Q: Which surface of the target, a bacterial dTTP/UTP pyrophosphatase, does this nanobody cover?

Target: MSLILASGSPRRKELLAMICPEFSVITSEVDESAITAPTPAETALALATAKCKAVAKDHPEDVVIGCDTVVDCGGRIFGKPADRNAAVAMLRELSGKGHQVHTGVCVCKGDVCRSLVATSTVRFYPIEEAAIQAYVDTPEPYDKAGGYAIQGTAALFCEGIDGCYYNIMGLPVSRLARLLREFGI

Starting nanobody: EVQLVESGGGLVQAGDSLRLSCTASGRTDDILAMAWFRQAPGKEREFVSVIKLILGITDYADSVRGRFSISADSAKNTVYLQMNSLKPEDTAVYYCAVNTGSIVRMRRRLDAYDHWGQGTQVTVSS

Modelled complex:
């Protein structure tokens, strides 16, 4: 039995390492556009579940973790920005507002699956246009939901948070650690 | 592929300082950790220091703790090892290593790293 993270996110790899010092990373293709749910939180869970099961079917003796993080502002999902203009638009929309970060997590071994959704709230100060332009010219936005990294220089945009900080980075480590115990991890 | 180039080695006197650098190029966006190892003649390669890039967490071998300092410049994909109060027993080839995260292991282990530099010689005379 081994542990597999079904995510290529560097942040999730390092965060999972806080719980489990050794694991493999194996991803598979999932048609994310085919997956919808009534809320952003349920969408994150549905995506995490799909990613988990896509890998688990080929690794039935292993514990597989699937994960997906969405940024929810006013009920709208903010994904990874496709380009610079999308990153600017996302930060302009989040500027001066609170938003929620939902991470769905699914853990499977064979046919046994367990899941959770973790939600944190992030409040941004109004962000000056020059600061938005400078930030999107870094590499940080483009592999992150909402176009920002709370642990990077976007920390300067943040007025405060409520809930798990690591959830905002993409993995709710304390809740995941507790869930993994049910799988003997 | 990731390519690593170390620099900054040389010959110094006991008590002196040196600063090593290691610059990563190629596919660097997956790098999770950058580390220094060293190998003295006739000895096994041993852990010196690591920096975990996402959270900024550092670790040091007991033999260098308090004398060596690891840091990173993420904009330049470069890690530095500041070596102060050098001793003759610090003489070794110093290797830079990176973990890109296809497999994650405890970071003091040699097999936690999937790319290695060519090494730079540090010689400390008394």
């Amino acid at each position: 039995m081994s542990l597999i993270l079904a995510s290529g996110s560097p942040r999730r790899k390092e965060l999972l390492a806080m719980i489990c010092p050794e694991f493999s990373v194996i991803t598979s293709e999932v048609d994310e556009s085919a997956i919808t749910a009534p809320t952003p939180a349920e969408t994150a869970l549905a995506l995490a579940t799909a990613k988990c099961k896509a890998v688990a079917k080929d690794h039935p003796e292993d514990v597989v973790i699937g994960c997906d993080t969405v940024v929810d502002c006013g009920g709208r999902i903010f994904g990874k920005p496709a380009d610079r203009n999308a990153a600017v638009a996302m930060l302009r929309e989040l500027s001066g507002k609170g938003h929620q970060v939902h991470t769905g997590v699914c853990v499977c071994k064979g046919d046994v699956c367990r899941s959770l959704v973790a939600t944190s709230t992030v409040r941004f100060y109004p962000i000056e246009e020059a600061a938005i332009q400078a930030y999107v010219d870094t590499p940080e936005p483009y592999d992150k939901a909402g176009g920002y990294a709370i642990q990077g220089t976007a920390a300067l945009f943040c007025e405060g948070i409520d809930g798990c900080y690591y959830n905002i980075m993409g993995l709710p480590v304390s809740r995941l650690a507790r869930l993994l115990r049910e799988f003997g991890i | 592929e990731v390519q690593l180039v170390e620099s900054g080695g040389g010959l110094v006197q006991a008590g002196d300082s040196l600063r090593l650098s290691c610059t990563a190029s190629g596919r660097t966006d997956d790098i999770l950790a950058m580390a220094w190892f060293r190998q003295a003649p006739g000895k096994e390669r041993e852990f010196v220091s690591v920096i975990k890039l996402i959270l900024g967490i550092t670790d040091y071998a007991d033999s260098v703790r308090g004398r060596f300092s690891i840091s990173a410049d993420s904009a330049k994909n470069t890690v530095y090892l500041q070596m102060n109060s050098l001793k003759p027993e610090d003489t070794a080839v110093y290797y830079c290593a990176v973990n890109t995260g296809s497999i994650v292991r405890m970071r003091r282990r040699l097999d936690a790293y999937d790319h290695w530099g060519q090494g730079t010689q540090v010689t400390v005379s008394s």

A: It covers a helix carrying the target's P10, K13 and E14, the nearby M169, and a loop and strand running from P21 to V25. The nanobody's CDR1 and CDR2 meet the helix, while CDR3 follows the loop and strand. Numbering is sequential along each chain, rather than by an antibody scheme. All structures and binding effects here are predictions, not measurements.

Q: Each mutant is compared with its parent, the leading design at that point. What do K52R, L55F and M106Y do together?

A: Predicted binding is much stronger, and this mutant becomes the parent. In CDR2, K52 only grazes the target's E14, whereas arginine forms a salt bridge with it. L55 touches the target's M169, while the larger phenylalanine also reaches E14, L15 and M18, plausibly filling a mostly hydrophobic patch. In CDR3, Y106 keeps methionine's contact with the target's P21 and adds packing and a backbone hydrogen bond to E22. No single edit can be credited.

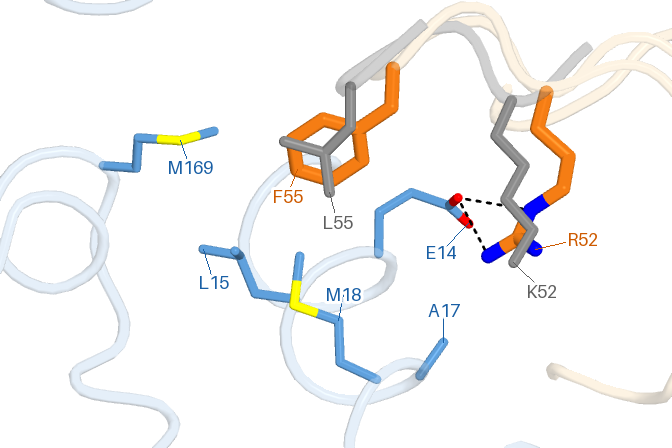
L55F and K52R near the target's E14, L15, M18 and M169, with old side chains gray, new ones orange and target residues blue. The close-ups each come from a single predicted structure, whose polar contacts are dashed; a bond that most other predictions lack is treated as absent in the text.

Q: What about S102T with Y106G, both in CDR3?

A: This mutant scores above the parent and replaces it. T102 keeps serine's backbone-to-backbone hydrogen bond with the target's V25. G106 gives up tyrosine's contacts with the target's E22 and only brushes P21, so contacts do not explain the gain. Threonine's preference for extended backbones or glycine's flexibility might help.

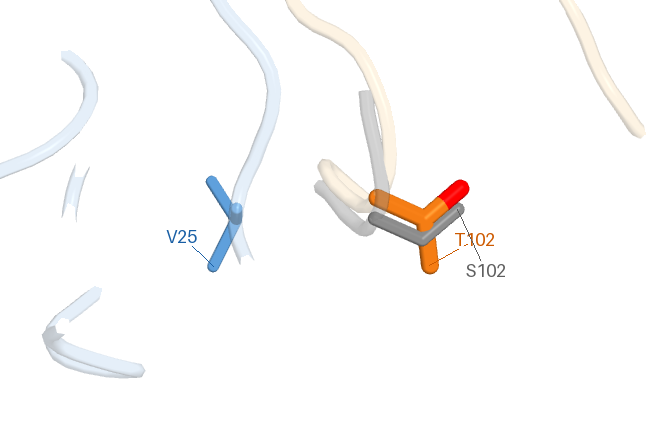
S102T beside the target's V25.

Q: And D29E with F55L?

A: Predicted affinity is lower, so the parent stays. Either acid at CDR1 position 29 hardly meets the target's P10. Leucine at 55 holds the target's L15 and M18 but loses E14 and M169, although the binder's L32 picks up E14. Thinner coverage of the hydrophobic patch is the likelier cause.

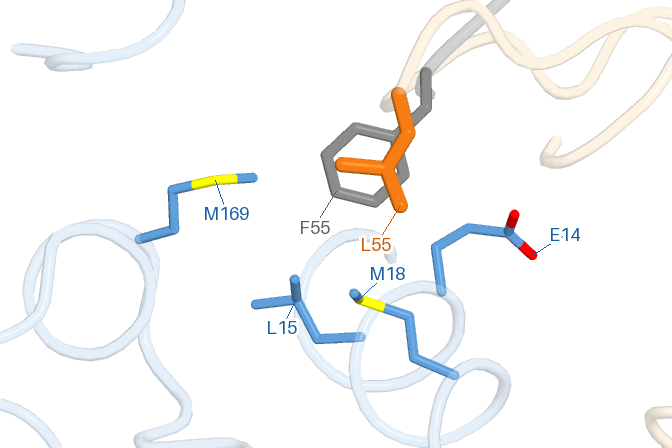
F55L among the target's E14, L15, M18 and M169.

Q: How do R52N and I54L fare in CDR2?

A: The mutant is far inferior by the score. Neutral N52 touches and hydrogen-bonds to the target's E14, but cannot replace the salt bridge. I54 lies against the target's P10 and E14; leucine keeps E14 but trades P10 for R11 and M169. Lost charge pairing, shifted packing or both could be responsible.

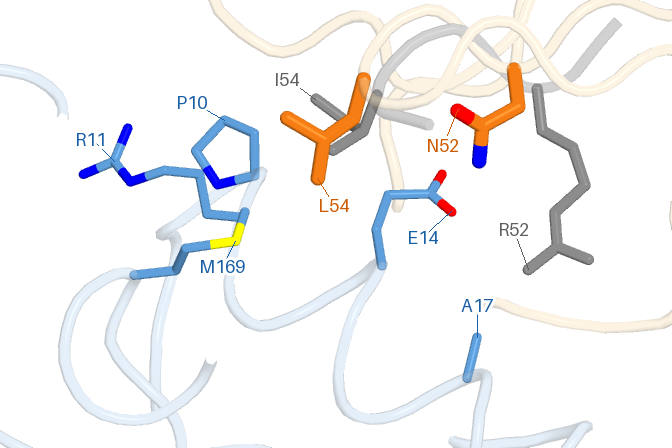
I54L and R52N near the target's P10, R11, E14 and M169.

Q: Suppose F55L is paired with I103R?

A: Predicted binding is much weaker. L55 again loses the target's E14 and M169, while the binder's L32 gains E14. In CDR3, I103 rests against the target's S24, but arginine leaves it and only skims F23. The drop exceeds that for F55L with D29E, suggesting that isoleucine suits this strand better than a long, charged side chain.

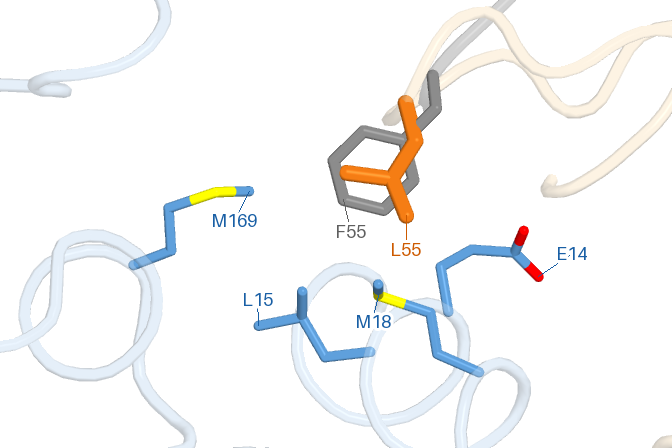
F55L with the target's E14, L15, M18 and M169.

Q: What follows from L32V, I103F and V104K?

A: The combination is predicted to be very damaging. The mutant cannot be placed reliably on the target, so its contacts are unknown. In the parent, CDR1's L32 leans on the target's P10 and K13, I103 meets S24, and V104 both packs against F23 and hydrogen-bonds with its backbone. Shortening L32, enlarging I103 or putting a charge beside that aromatic ring could each disturb the fit.

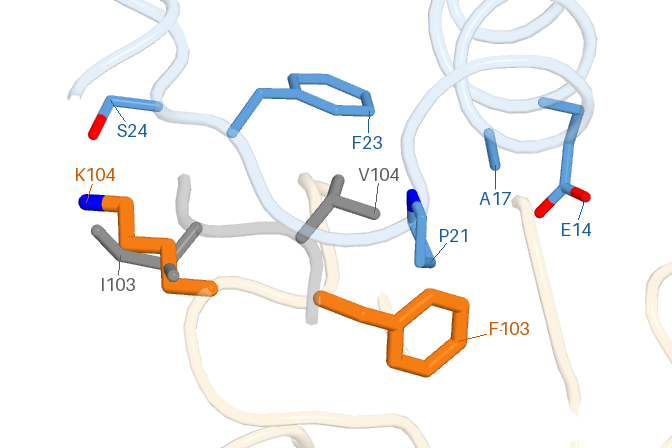
V104K and I103F near the target's P21, F23 and S24.

Q: How about I54K, V104L and R107Y?

A: This mutant scores far below the parent, and its placement is uncertain. The parent's R107, in CDR3, forms a second salt bridge to the target's E14, which tyrosine cannot make. Lysine brings charge where I54 meets the target's P10, and leucine changes the shape offered to F23. Their separate effects are unresolved.

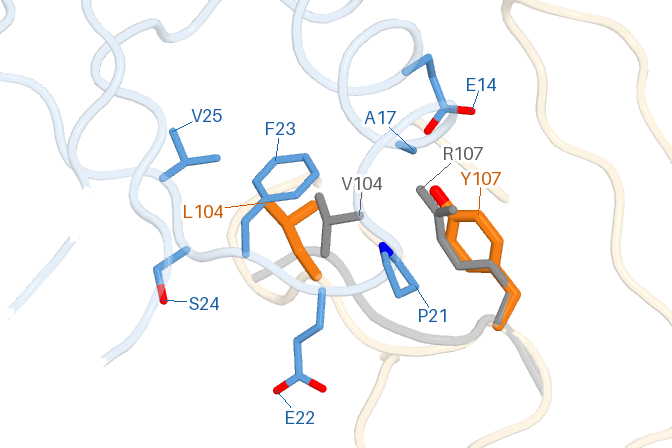
V104L and R107Y laid onto the parent's pose, near the target's E14, A17 and F23.

Q: What happens with D29S and R107S?

A: Predicted binding is weaker. Position 29 remains at the fringe of the target's P10, while S107 makes no lasting contact with the target. Losing the salt bridge to E14 probably accounts for the decline, though the edits are not separated.

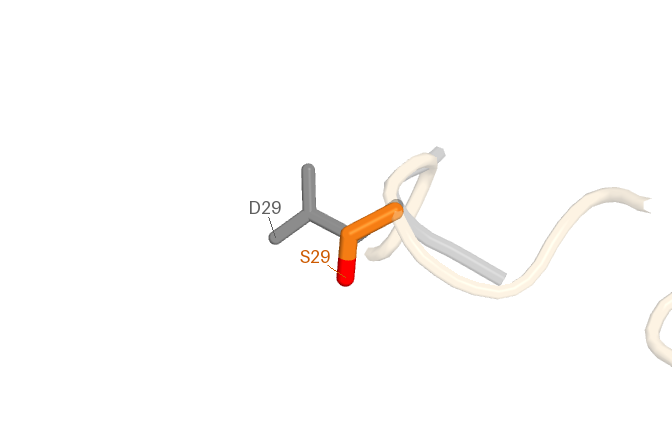
D29S, with no target residue close enough to be drawn.

Q: And I54Y together with G101E?

A: Predicted affinity is much lower, and no dependable binding position emerges. In the parent's CDR3, G101 makes a backbone hydrogen bond to the target's K13. Glutamate might seem a good partner for lysine, but a side chain may not fit there. Tyrosine could also crowd the target's P10 and E14, where I54 sits.

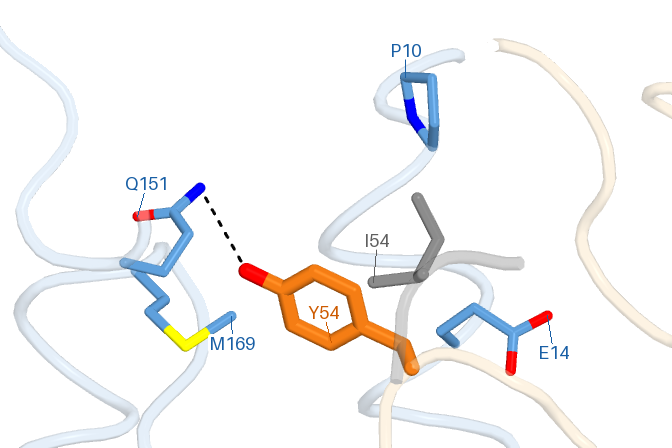
I54Y near the target's P10, E14, Q151 and M169.

Q: What is the result of F55P, G101M and R107S?

A: The mutant is greatly inferior by the score, with its contacts in doubt. Proline removes the aromatic ring from the target's hydrophobic patch and constrains CDR2. Methionine adds bulk where G101 approaches the target's K13, and serine gives up a salt bridge to E14. Any of these could contribute.

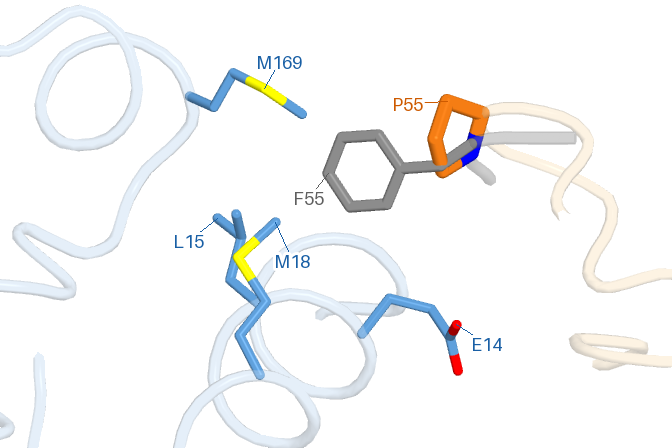
F55P laid onto the parent's pose, beside the target's E14, L15, M18 and M169.

Q: How does L32V fare with R52Y?

A: Predicted binding is much weaker, and the arrangement of the complex is unclear. Valine has less reach toward the target's P10 and K13, and tyrosine cannot pair charges with E14. Like R52N, this removes the positive charge at 52, though again alongside another edit.

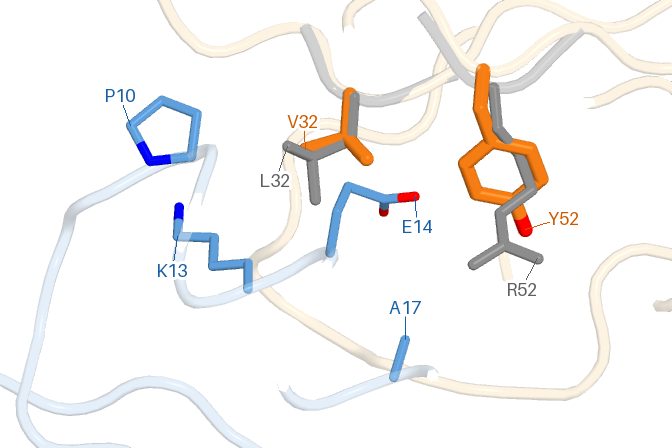
L32V and R52Y laid onto the parent's pose, near the target's P10, K13 and E14.

Q: What about L32D, F55W and V104L?

A: They are predicted to be highly damaging together, leaving no trustworthy model of the interface. Aspartate puts a charge where L32 meets the target's P10. Tryptophan may be too large for the patch around the target's L15 and M18, and leucine may fit F23 less well than valine does.

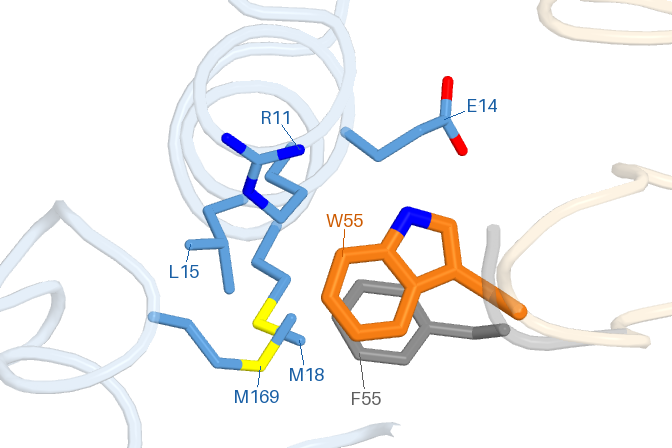
F55W laid onto the parent's pose, among the target's E14, L15, M18 and M169.

Q: And D29S, L32D and I103M?

A: The mutant scores well below the parent and cannot be positioned with confidence. D29 has little contact to lose, so suspicion falls more on the other edits. Aspartate removes a hydrophobic surface from the target's P10 and K13, while flexible methionine replaces the branched residue against S24.

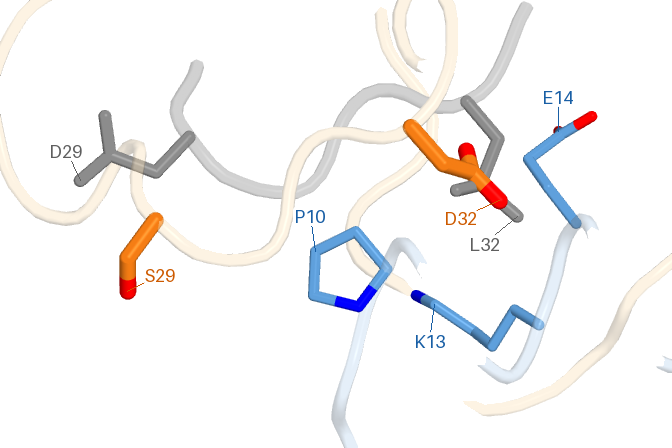
L32D and D29S near the target's P10, K13 and E14.

Q: What do I54F and G101S do?

A: Predicted affinity is far lower, with no reliable contacts to compare. This again combines a ring at 54 with a side chain at 101. Space beside the target's P10, E14 or K13 may be tight, or the loop may need glycine's backbone freedom.

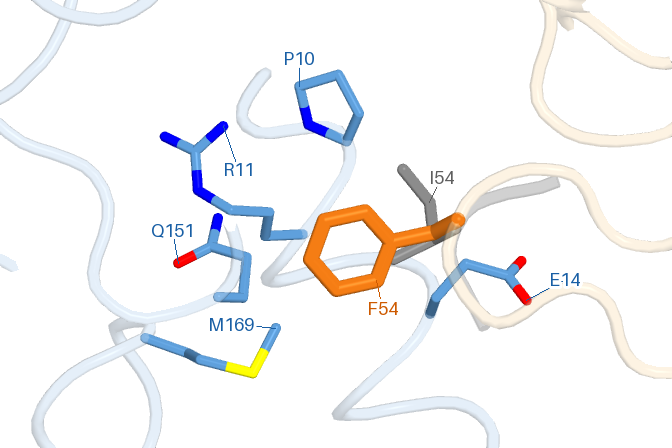
I54F laid onto the parent's pose, near the target's P10, R11, E14 and M169.

Q: How do V104G, G106L and R107T work out in CDR3?

A: The mutant is much inferior by the score, and where it sits is uncertain. Glycine removes the side chain that meets the target's F23 and may loosen the backbone pairing, while threonine cannot form a salt bridge with E14. Leucine adds bulk near the target's P21, although earlier designs accommodate methionine and tyrosine there.

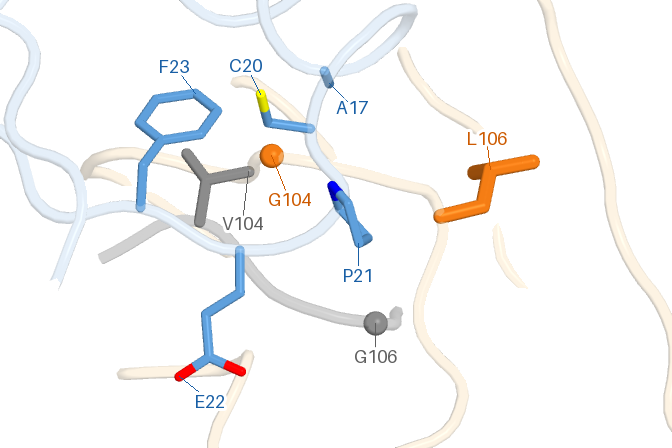
V104G and G106L laid onto the parent's pose, near the target's P21, E22 and F23.

Q: What about D30S, L32F and I54N?

A: Predicted binding is far weaker, and no convincing placement is found. All three original residues border the target's P10, CDR1's D30 only marginally. A bulkier residue at 32 and a polar one at 54 could spoil the hydrophobic fit around that proline.

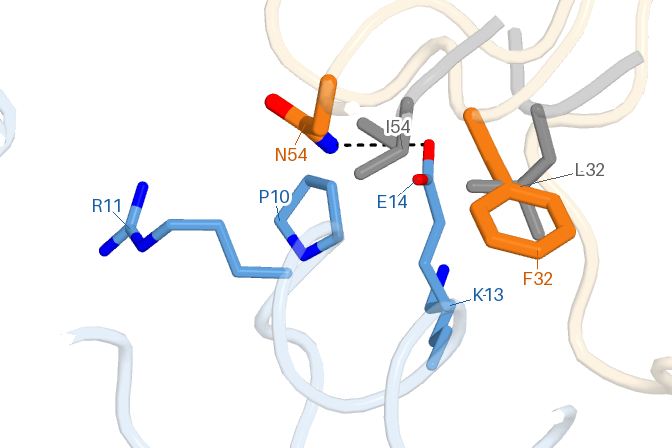
I54N and L32F near the target's P10, R11, K13 and E14.

Q: Which design leads overall?

A: The second mutant, which differs from the start by K52R, L55F, S102T and M106G. Its predicted binding is much stronger than the starting design's, and its interface is modelled with confidence.

Final nanobody: EVQLVESGGGLVQAGDSLRLSCTASGRTDDILAMAWFRQAPGKEREFVSVIRLIFGITDYADSVRGRFSISADSAKNTVYLQMNSLKPEDTAVYYCAVNTGTIVRGRRRLDAYDHWGQGTQVTVSS

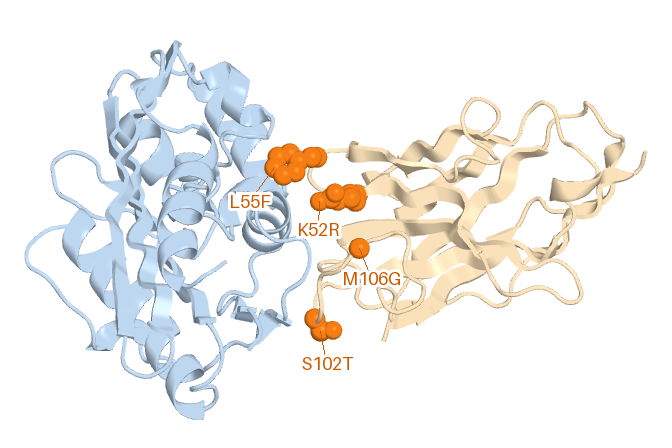
The whole final complex, with the target pale blue, the binder pale orange and side chains that differ from the start as orange spheres.

Q: What does this target want from a binder?

A: The predictions favor arginines at binder positions 52 and 107, both paired with the target's E14, and phenylalanine at 55 across L15, M18 and M169. Around the target's P10, they favor the medium-sized aliphatic residues L32 and I54, with G101 bringing its backbone up to K13.

Along the target's loop and strand, the favored CDR3 has branched residues: T102 and V104 pair backbones with V25 and F23, and I103 rests on S24. The binder's R105 forms a salt bridge with the target's E22, though it is never varied, and position 106 appears to need no side chain.

The predictions argue against removing the charges facing E14, resizing the hydrophobic contacts or making them polar, and adding a side chain at 101. Since every mutant combines edits, these preferences for individual positions remain inferences.